A phenylalanine sits on a loop of the target, inositol monophosphatase from Paenibacillus, at the start of a run of hydrophobic residues. That loop, the neighbouring helices and an acidic stretch near the N-terminus form the site for a 73-residue minibinder with three helices. Every structure and every effect on binding described here is predicted by computation, not measured.

Target sequence: MDQNDDYQYWVVQLGQLYYAGGLGRTSQIEDSFSYEFVSNESLAFPFILDVAATHIAESCGGTVLSRHATLREYSVLSDQNSNYIKSEKEFHAEQLHEIIKTLTTTK

Starting binder: SANPKPGEKLTKKQVRVFRRLKRLHLKLIKARKDPKKSAKLRKAIKKVVIKHGVDPHLVEHLYRKFFEMALNN

Here is the predicted structure of the unmutated complex.
Amino acid sequence: MDQNDDYQYWVVQLGQLYYAGGLGRTSQIEDSFSYEFVSNESLAFPFILDVAATHIAESCGGTVLSRHATLREYSVLSDQNSNYIKSEKEFHAEQLHEIIKTLTTTK
Amino acid sequence: SANPKPGEKLTKKQVRVFRRLKRLHLKLIKARKDPKKSAKLRKAIKKVVIKHGVDPHLVEHLYRKFFEMALNN
Repeated sequence: MDQNDDYQYWVVQLGQLYYAGGLGRTSQIEDSFSYEFVSNESLAFPFILDVAATHIAESCGGTVLSRHATLREYSVLSDQNSNYIKSEKEFHAEQLHEIIKTLTTTK
Repeated sequence: SANPKPGEKLTKKQVRVFRRLKRLHLKLIKARKDPKKSAKLRKAIKKVVIKHGVDPHLVEHLYRKFFEMALNN
């Protein structure tokens, strides 16, 4: 529909690789320093927030790159990444479940 | 910090913070044609994240869920 969509997203590059997922340091979650990297940027984690990309870049030593897409293109990238890195979803699963439940069922 | 702990119900403060983050995300999607408004909304989201000490990774995954819900509705 909208050819003028300008949905900005960010990726984190480390050398010739791109951050795909994995738990960075979080203050409240049991630490995991494992990061997943891919050589194909289309599988990279497409950050909506530059603050989140910056946090990962500082943690892994990578560089934040800005990208632009339509909303549909971003949706495809988000789905591709999500299907590639299923393990990270488990780190946040209980918190996400509670937030989603609370915000969708509240009176 | 407003980060929810695994398996715990949200406090009233946490509910308010995540409701605000949800509203800001919906505005961000609607502003997809307006780079200046989108930049302002991302700054507002960043301020909420920093002020309340919310984990930005958690917000990224939450926004993926909100994004799916918005496109499917």

Each step applies a few replacements to the running best, which is at first the starting binder. Replacements always refer to binder residues.

Step 1. What do I29K and I45W do? In helix 1, I29 only grazes target Y7 and L71, while I45 in helix 2 rests on target L49.

Prediction: Binding is greatly reduced, and the binder cannot be placed reliably. A new charge and a bulky ring may each fit poorly beside these largely hydrophobic residues.

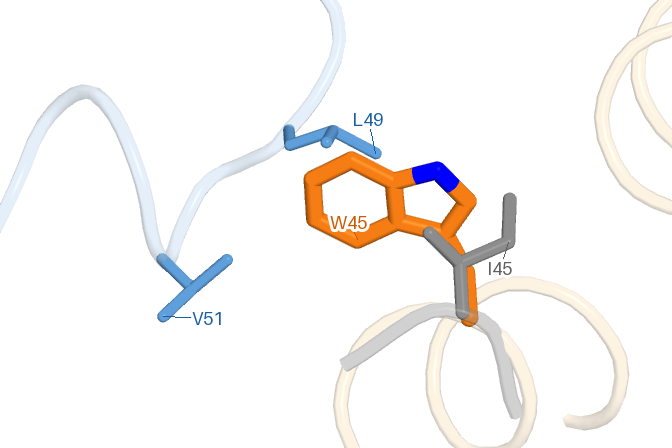
I45W, laid onto the earlier design's pose near target L49 and V51, with the old side chain gray, the new one orange and target residues blue. Here and below, any dashes link polar atoms that lie close in one sampled model; the discussion ignores those that don't recur across predictions.

Step 2. How do K33Q, L58Y and R64H fare? Loop residue K33 brushes the target's N-terminus. In helix 3, L58 nestles among target H92, L96 and I99, and R64 lies against target F45 while hydrogen bonding to N81.

Prediction: Affinity is much lower. No dependable complex emerges to show why, though crowding at binder position 58 and shorter reach at 64 are both plausible.

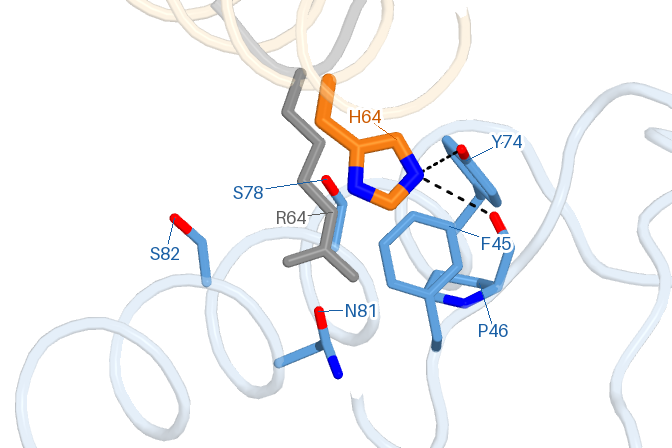
R64H beside target F45, S78, N81 and S82.

Step 3. What follows from K33R, K46L and L58S? K33 skims the target's N-terminus, K46 in helix 2 touches target V51, and L58 meets target H92, L96 and I99.

Prediction: The set is very harmful. R33 bonds to the backbone of target N4, and L46 stays on target V51. S58 trades leucine's packing for a hydrogen bond to target Q95, probably a poor exchange on so hydrophobic a patch.

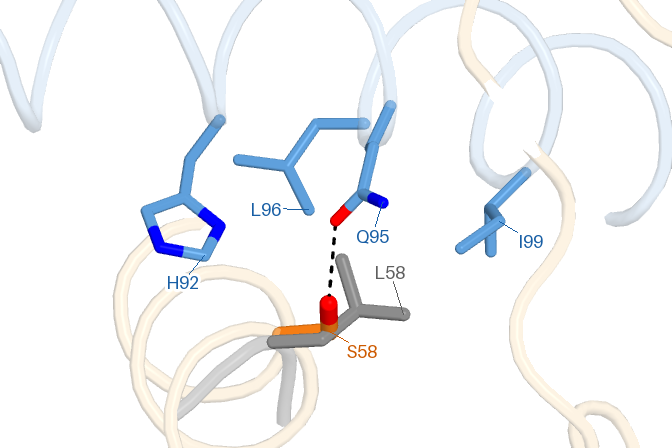
L58S among target H92, Q95, L96 and I99.

Step 4. What about P4L, H25L and F67W? Loop residue P4 touches target Q95 and I99, H25 in helix 1 grazes target Y7 and I48, and F67 in helix 3 covers target L71, Y74 and S75.

Prediction: Binding is reduced. L4 meets target Q95 and E98, L25 has no lasting partner, and W67 retains only target Y74. Tryptophan may be too large to settle there.

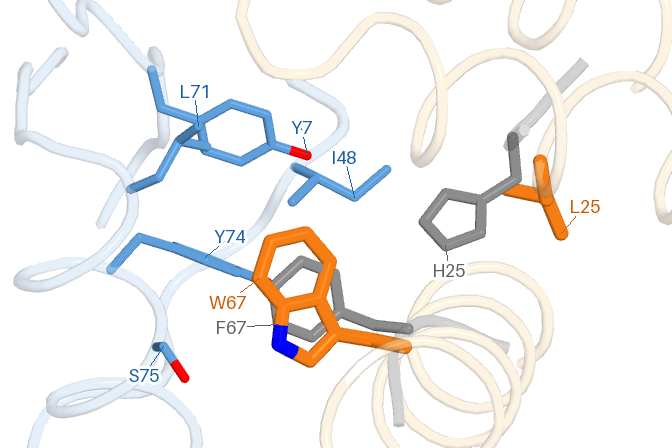
F67W and H25L with target Y7, I48, L71, Y74 and S75.

Step 5. Where do G7D, L10D and R64Y lead? In the binder's opening loop, G7 hardly reaches target E94, while L10 lies on target E98, I99 and T102. R64 contacts target F45 and N81.

Prediction: Affinity is far lower, with no reliable placement. Aspartates near target E94 and E98 could be repelled, and losing the leucine or arginine may add to the cost.

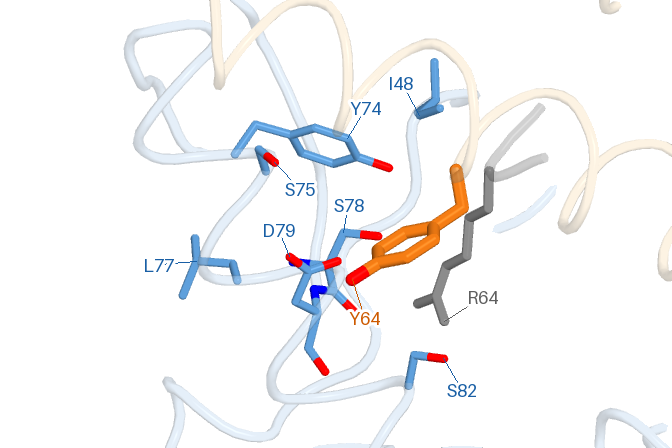
R64Y, laid onto the earlier design's pose near target Y74, S78 and S82.

Step 6. What happens with F18G and R32K? F18 in helix 1 leans on target I99. Loop residue R32 touches target L71, forms a salt bridge with D5 and shares a backbone hydrogen bond with D6.

Prediction: Binding is sharply reduced. G18 only skims target L103, and K32 keeps its neighbours but loses the salt bridge. Glycine removes hydrophobic surface and may also loosen the helix.

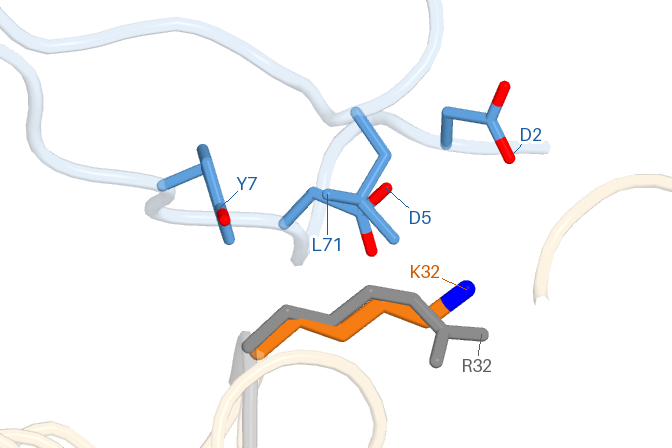
R32K near target D2, D5, Y7 and L71.

Step 7. How does helix 1 take F18I and K22M? F18 contacts target I99, and K22 lies along target L103.

Prediction: The pair is harmful. I18 reaches both target I99 and L103, while M22 makes only faint contact with L103. These small shifts do not clearly explain the loss.

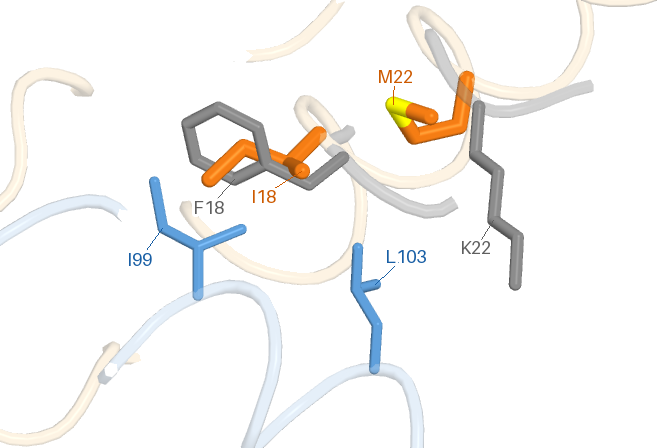
F18I and K22M facing target I99 and L103.

Step 8. What comes of G7Y, F18V and H57Y? G7 grazes target E94, F18 touches target I99, and H57 in helix 3 meets target I56.

Prediction: Affinity is lower. Binder Y7 still hardly reaches the target, while Y57 bonds to target Y19 and adds contacts with L23, F45 and H92. V18 shifts to target L103, and losing I99 may outweigh those gains.

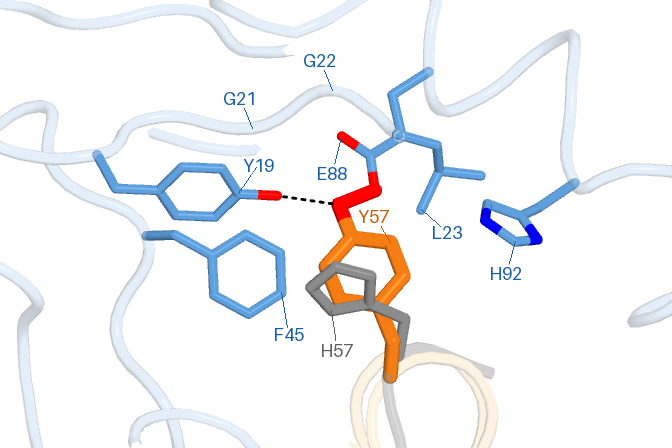
H57Y with target Y19, L23, F45 and H92.

Step 9. What is the effect of K46I and H61Y? K46 touches target V51. H61 in helix 3 sits among target F45, E88, H92 and L96, hydrogen bonding to E88.

Prediction: Binding is improved, and both replacements enter the running best. I46 stays on target V51, while Y61 loses the hydrogen bond but extends to target I85. A larger ring may fill this space better, and isoleucine may suit the valine, but their shares cannot be separated.

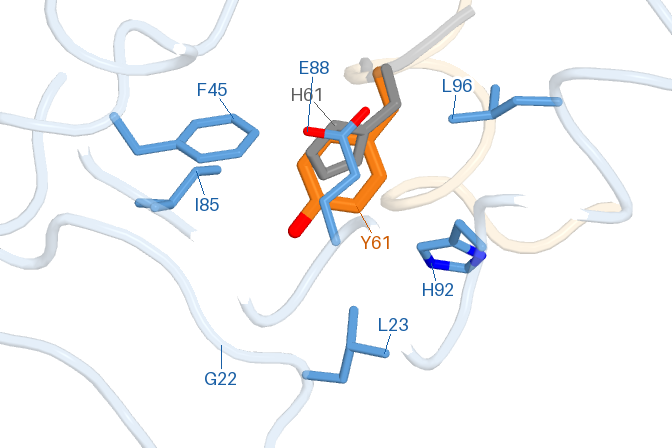
H61Y among target F45, I85, E88, H92 and L96.

Step 10. How do F18M and E60G turn out? F18 rests on target I99. E60 in helix 3 lies against target F45, F47, I48, L49 and A52, hydrogen bonding to the backbone of I48 and L49.

Prediction: Affinity is much lower. M18 touches target I99 and L103, but G60 holds nothing steadily. The likely cost is the carboxylate, a good acceptor for a loop's exposed backbone NH groups, although M18 may contribute.

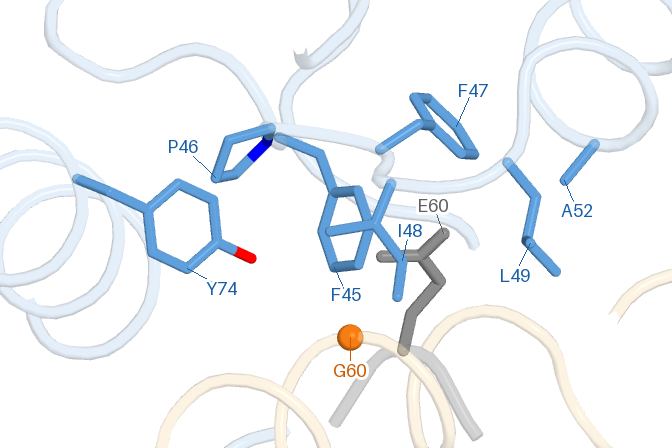
E60G beside target F45, F47, I48 and L49.

Step 11. What do F18L and R64L bring? F18 meets target I99. R64 now lies on target F45 and P46 and hydrogen bonds to S78, N81 and S82.

Prediction: Together they are very harmful, leaving the binder's position uncertain. Leucine's side chain cannot make arginine's hydrogen bonds, which may account for part of the loss.

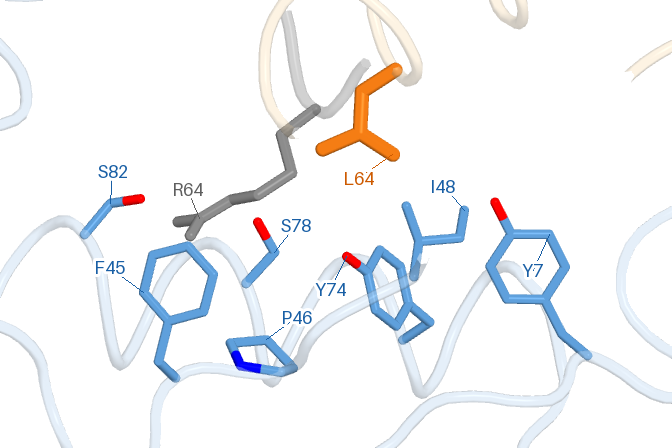
R64L near target F45, P46, S78 and S82.

Step 12. What about I46Y and R64V? I46 touches target V51, while R64 links target F45 and P46 to the polar S78, N81 and S82.

Prediction: Binding is reduced. Y46 spreads over target V51, A52 and H55, and V64 touches target Y74 and S78. The added packing apparently fails to repay the lost hydrogen bonds.

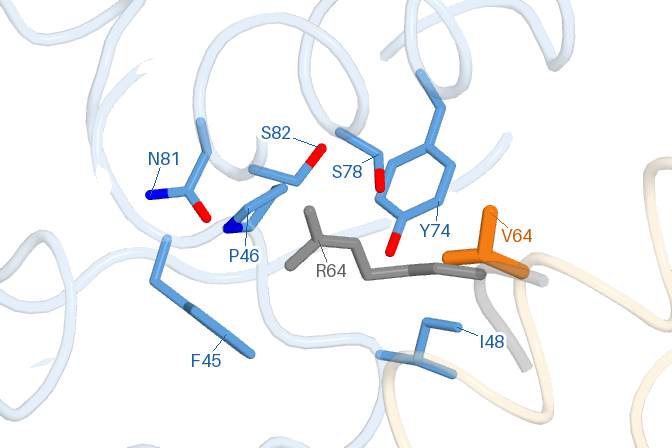
R64V with target Y74, S78, N81 and S82.

Step 13. How do P56I and H57Y affect the start of helix 3? P56 now only grazes target A52. H57 bonds to target Y19 and touches L23, F45 and I56.

Prediction: Affinity is higher, and this becomes the running best. Binder I56 settles on target L49 and A52, while Y57 touches target L23 and I56 and bonds to H55. Since H57Y also appears in the unfavorable step 8, the isoleucine's hydrophobic contact is an appealing but unproven explanation.

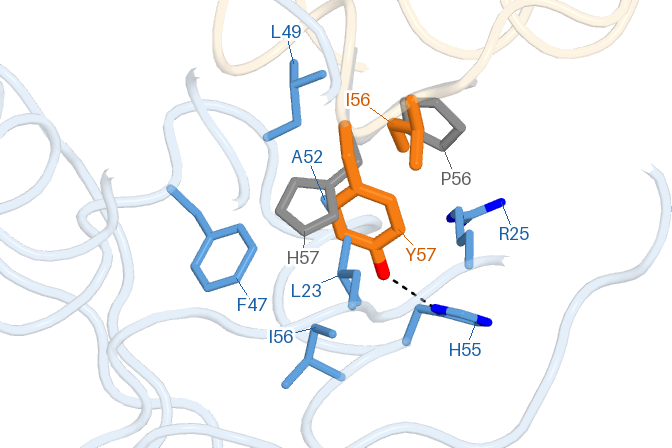
H57Y and P56I against target L23, L49, A52, H55 and I56.

Step 14. What results from Y57H, F67L and L71F? Y57 contacts target L23, H55 and I56, and F67 covers target Y7, L71, Y74 and S75. Binder L71, late in helix 3, just brushes target L71 and S75.

Prediction: The trio is helpful and is carried forward. The restored H57 meets target F45 and I56, L67 keeps target L71, Y74 and S75, and F71 lies on target L71, R72 and S75. Moving the ring one turn along may cover this target helix better.

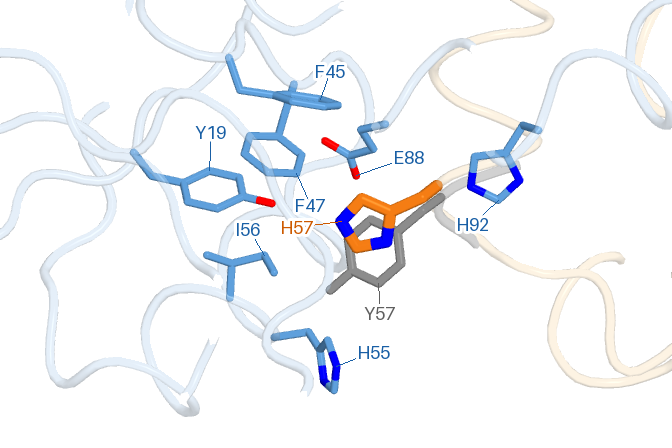
Y57H near target F45, H55 and I56.

Step 15. What happens with R32K and Y61L? R32 pairs with target D5 and touches D6, Y7 and L71. Y61 sits among target F45, E88, H92 and L96, now bonding to E88.

Prediction: Affinity is lower. K32 again lacks the salt bridge, and L61 retains only target H92 and L96. A polar ring at binder position 61 may span this space better than leucine does.

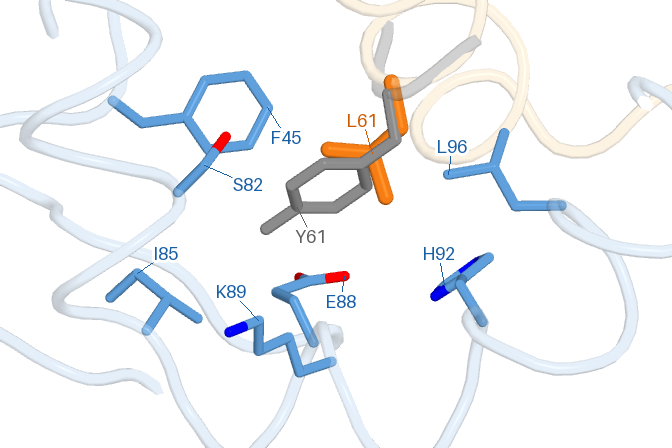
Y61L among target F45, E88, H92 and L96.

Step 16. Where do R64T and L67H lead? R64 touches target F45 and bonds to S78, N81 and S82, while L67 rests on target L71, Y74 and S75.

Prediction: Binding is greatly reduced. T64 scarcely reaches target Y74 and S78. H67 bonds to target Y7 and keeps L71 and Y74. Threonine is probably too short for arginine's partners, and histidine may be costly to bury.

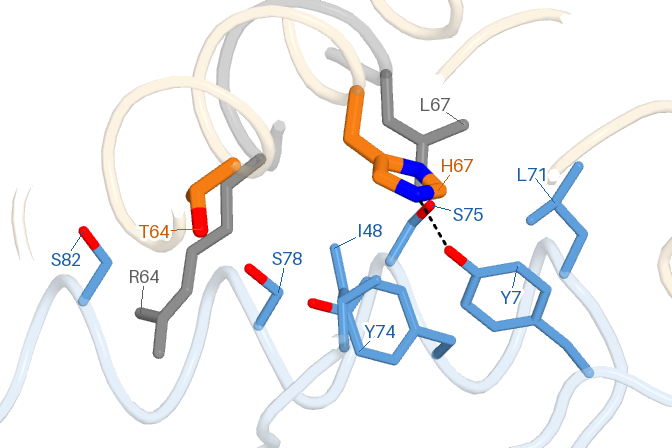
L67H and R64T with target Y7, L71, Y74 and S78.

Step 17. How do P6N, R42N and L58S fare? Loop residue P6 touches target E94, R42 in helix 2 lies on target W10, and L58 meets target H92, L96 and I99.

Prediction: This combination is very harmful. N6 stays by target E94, N42 moves to target V51, and S58 bonds to target H92 and Q95. As in step 3, serine's hydrogen bonds seem a poor substitute for leucine's packing.

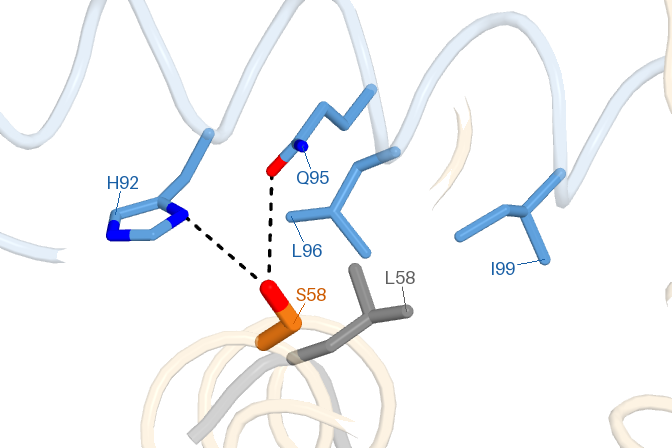
L58S beside target H92, Q95, L96 and I99.

Step 18. What do P6H and H57V do? P6 contacts target E94, and H57 lies against target F45 and I56.

Prediction: Binding is reduced. H6 gains a hydrogen bond to target E94, but V57 loses both partners and merely grazes target E88 and H92. Valine may lack the reach of histidine or tyrosine.

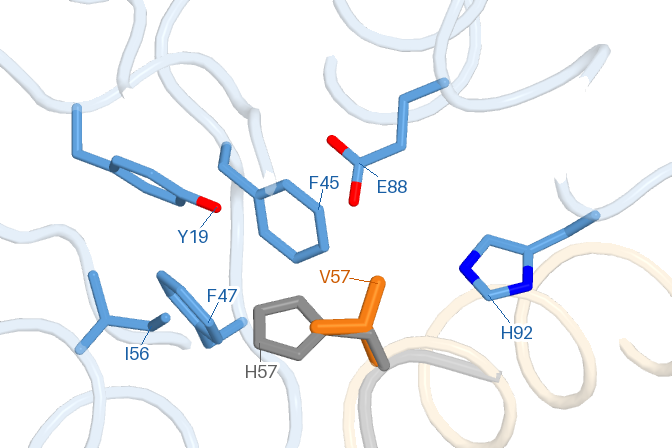
H57V with target F45, I56, E88 and H92.

Step 19. What follows from D55V and R64K? D55, in the loop before helix 3, skims target H92. R64 touches target F45 and bonds to S78, N81 and S82.

Prediction: Affinity is lower. V55 has no stable contact, while K64 keeps nearly all of arginine's, so the local contacts leave the result unexplained. Farther away, binder R19 loses its hydrogen bonds to target T106.

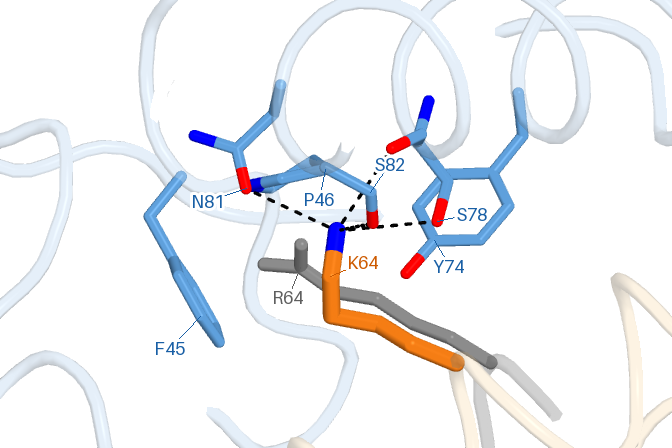
R64K beside target F45, S78, N81 and S82.

The overall best is the design from step 14, with predicted affinity far higher than that of the start. It carries K46I, P56I, H61Y, F67L and L71F, and position 57 is back to histidine.

Final binder: SANPKPGEKLTKKQVRVFRRLKRLHLKLIKARKDPKKSAKLRKAIIKVVIKHGVDIHLVEYLYRKFLEMAFNN

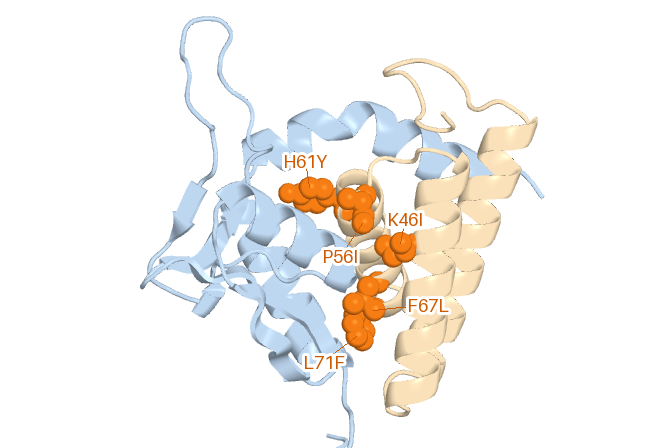
The whole final complex, with the target pale blue, the binder pale orange and side chains that differ from the start as orange spheres.

The predictions favor an interface carried mainly by binder helix 3, though every step combines replacements, so each preference is an inference. Its polar anchors are E60, which accepts hydrogen bonds from the backbone of target I48 and L49, and R64, which reaches from target F45 to S78, N81 and S82. Nearby, the favored side chains are leucine at 58 against target L96 and I99, tyrosine at 61 between target F45 and E88, and a histidine or tyrosine ring at 57.

Around this core, the predictions favor isoleucines at binder positions 45, 46 and 56 over target L49, V51 and A52, and binder L67 with F71 along the target helix bearing Y74 and S75. They also favor keeping binder L10 and F18 on target I99, and binder R32 paired with target D5. They weigh against shortening the polar anchors, putting polar or charged groups on the hydrophobic patches, and using tryptophan at binder position 45 or 67. Against this target, a new hydrogen bond is not expected to make up for lost hydrophobic packing.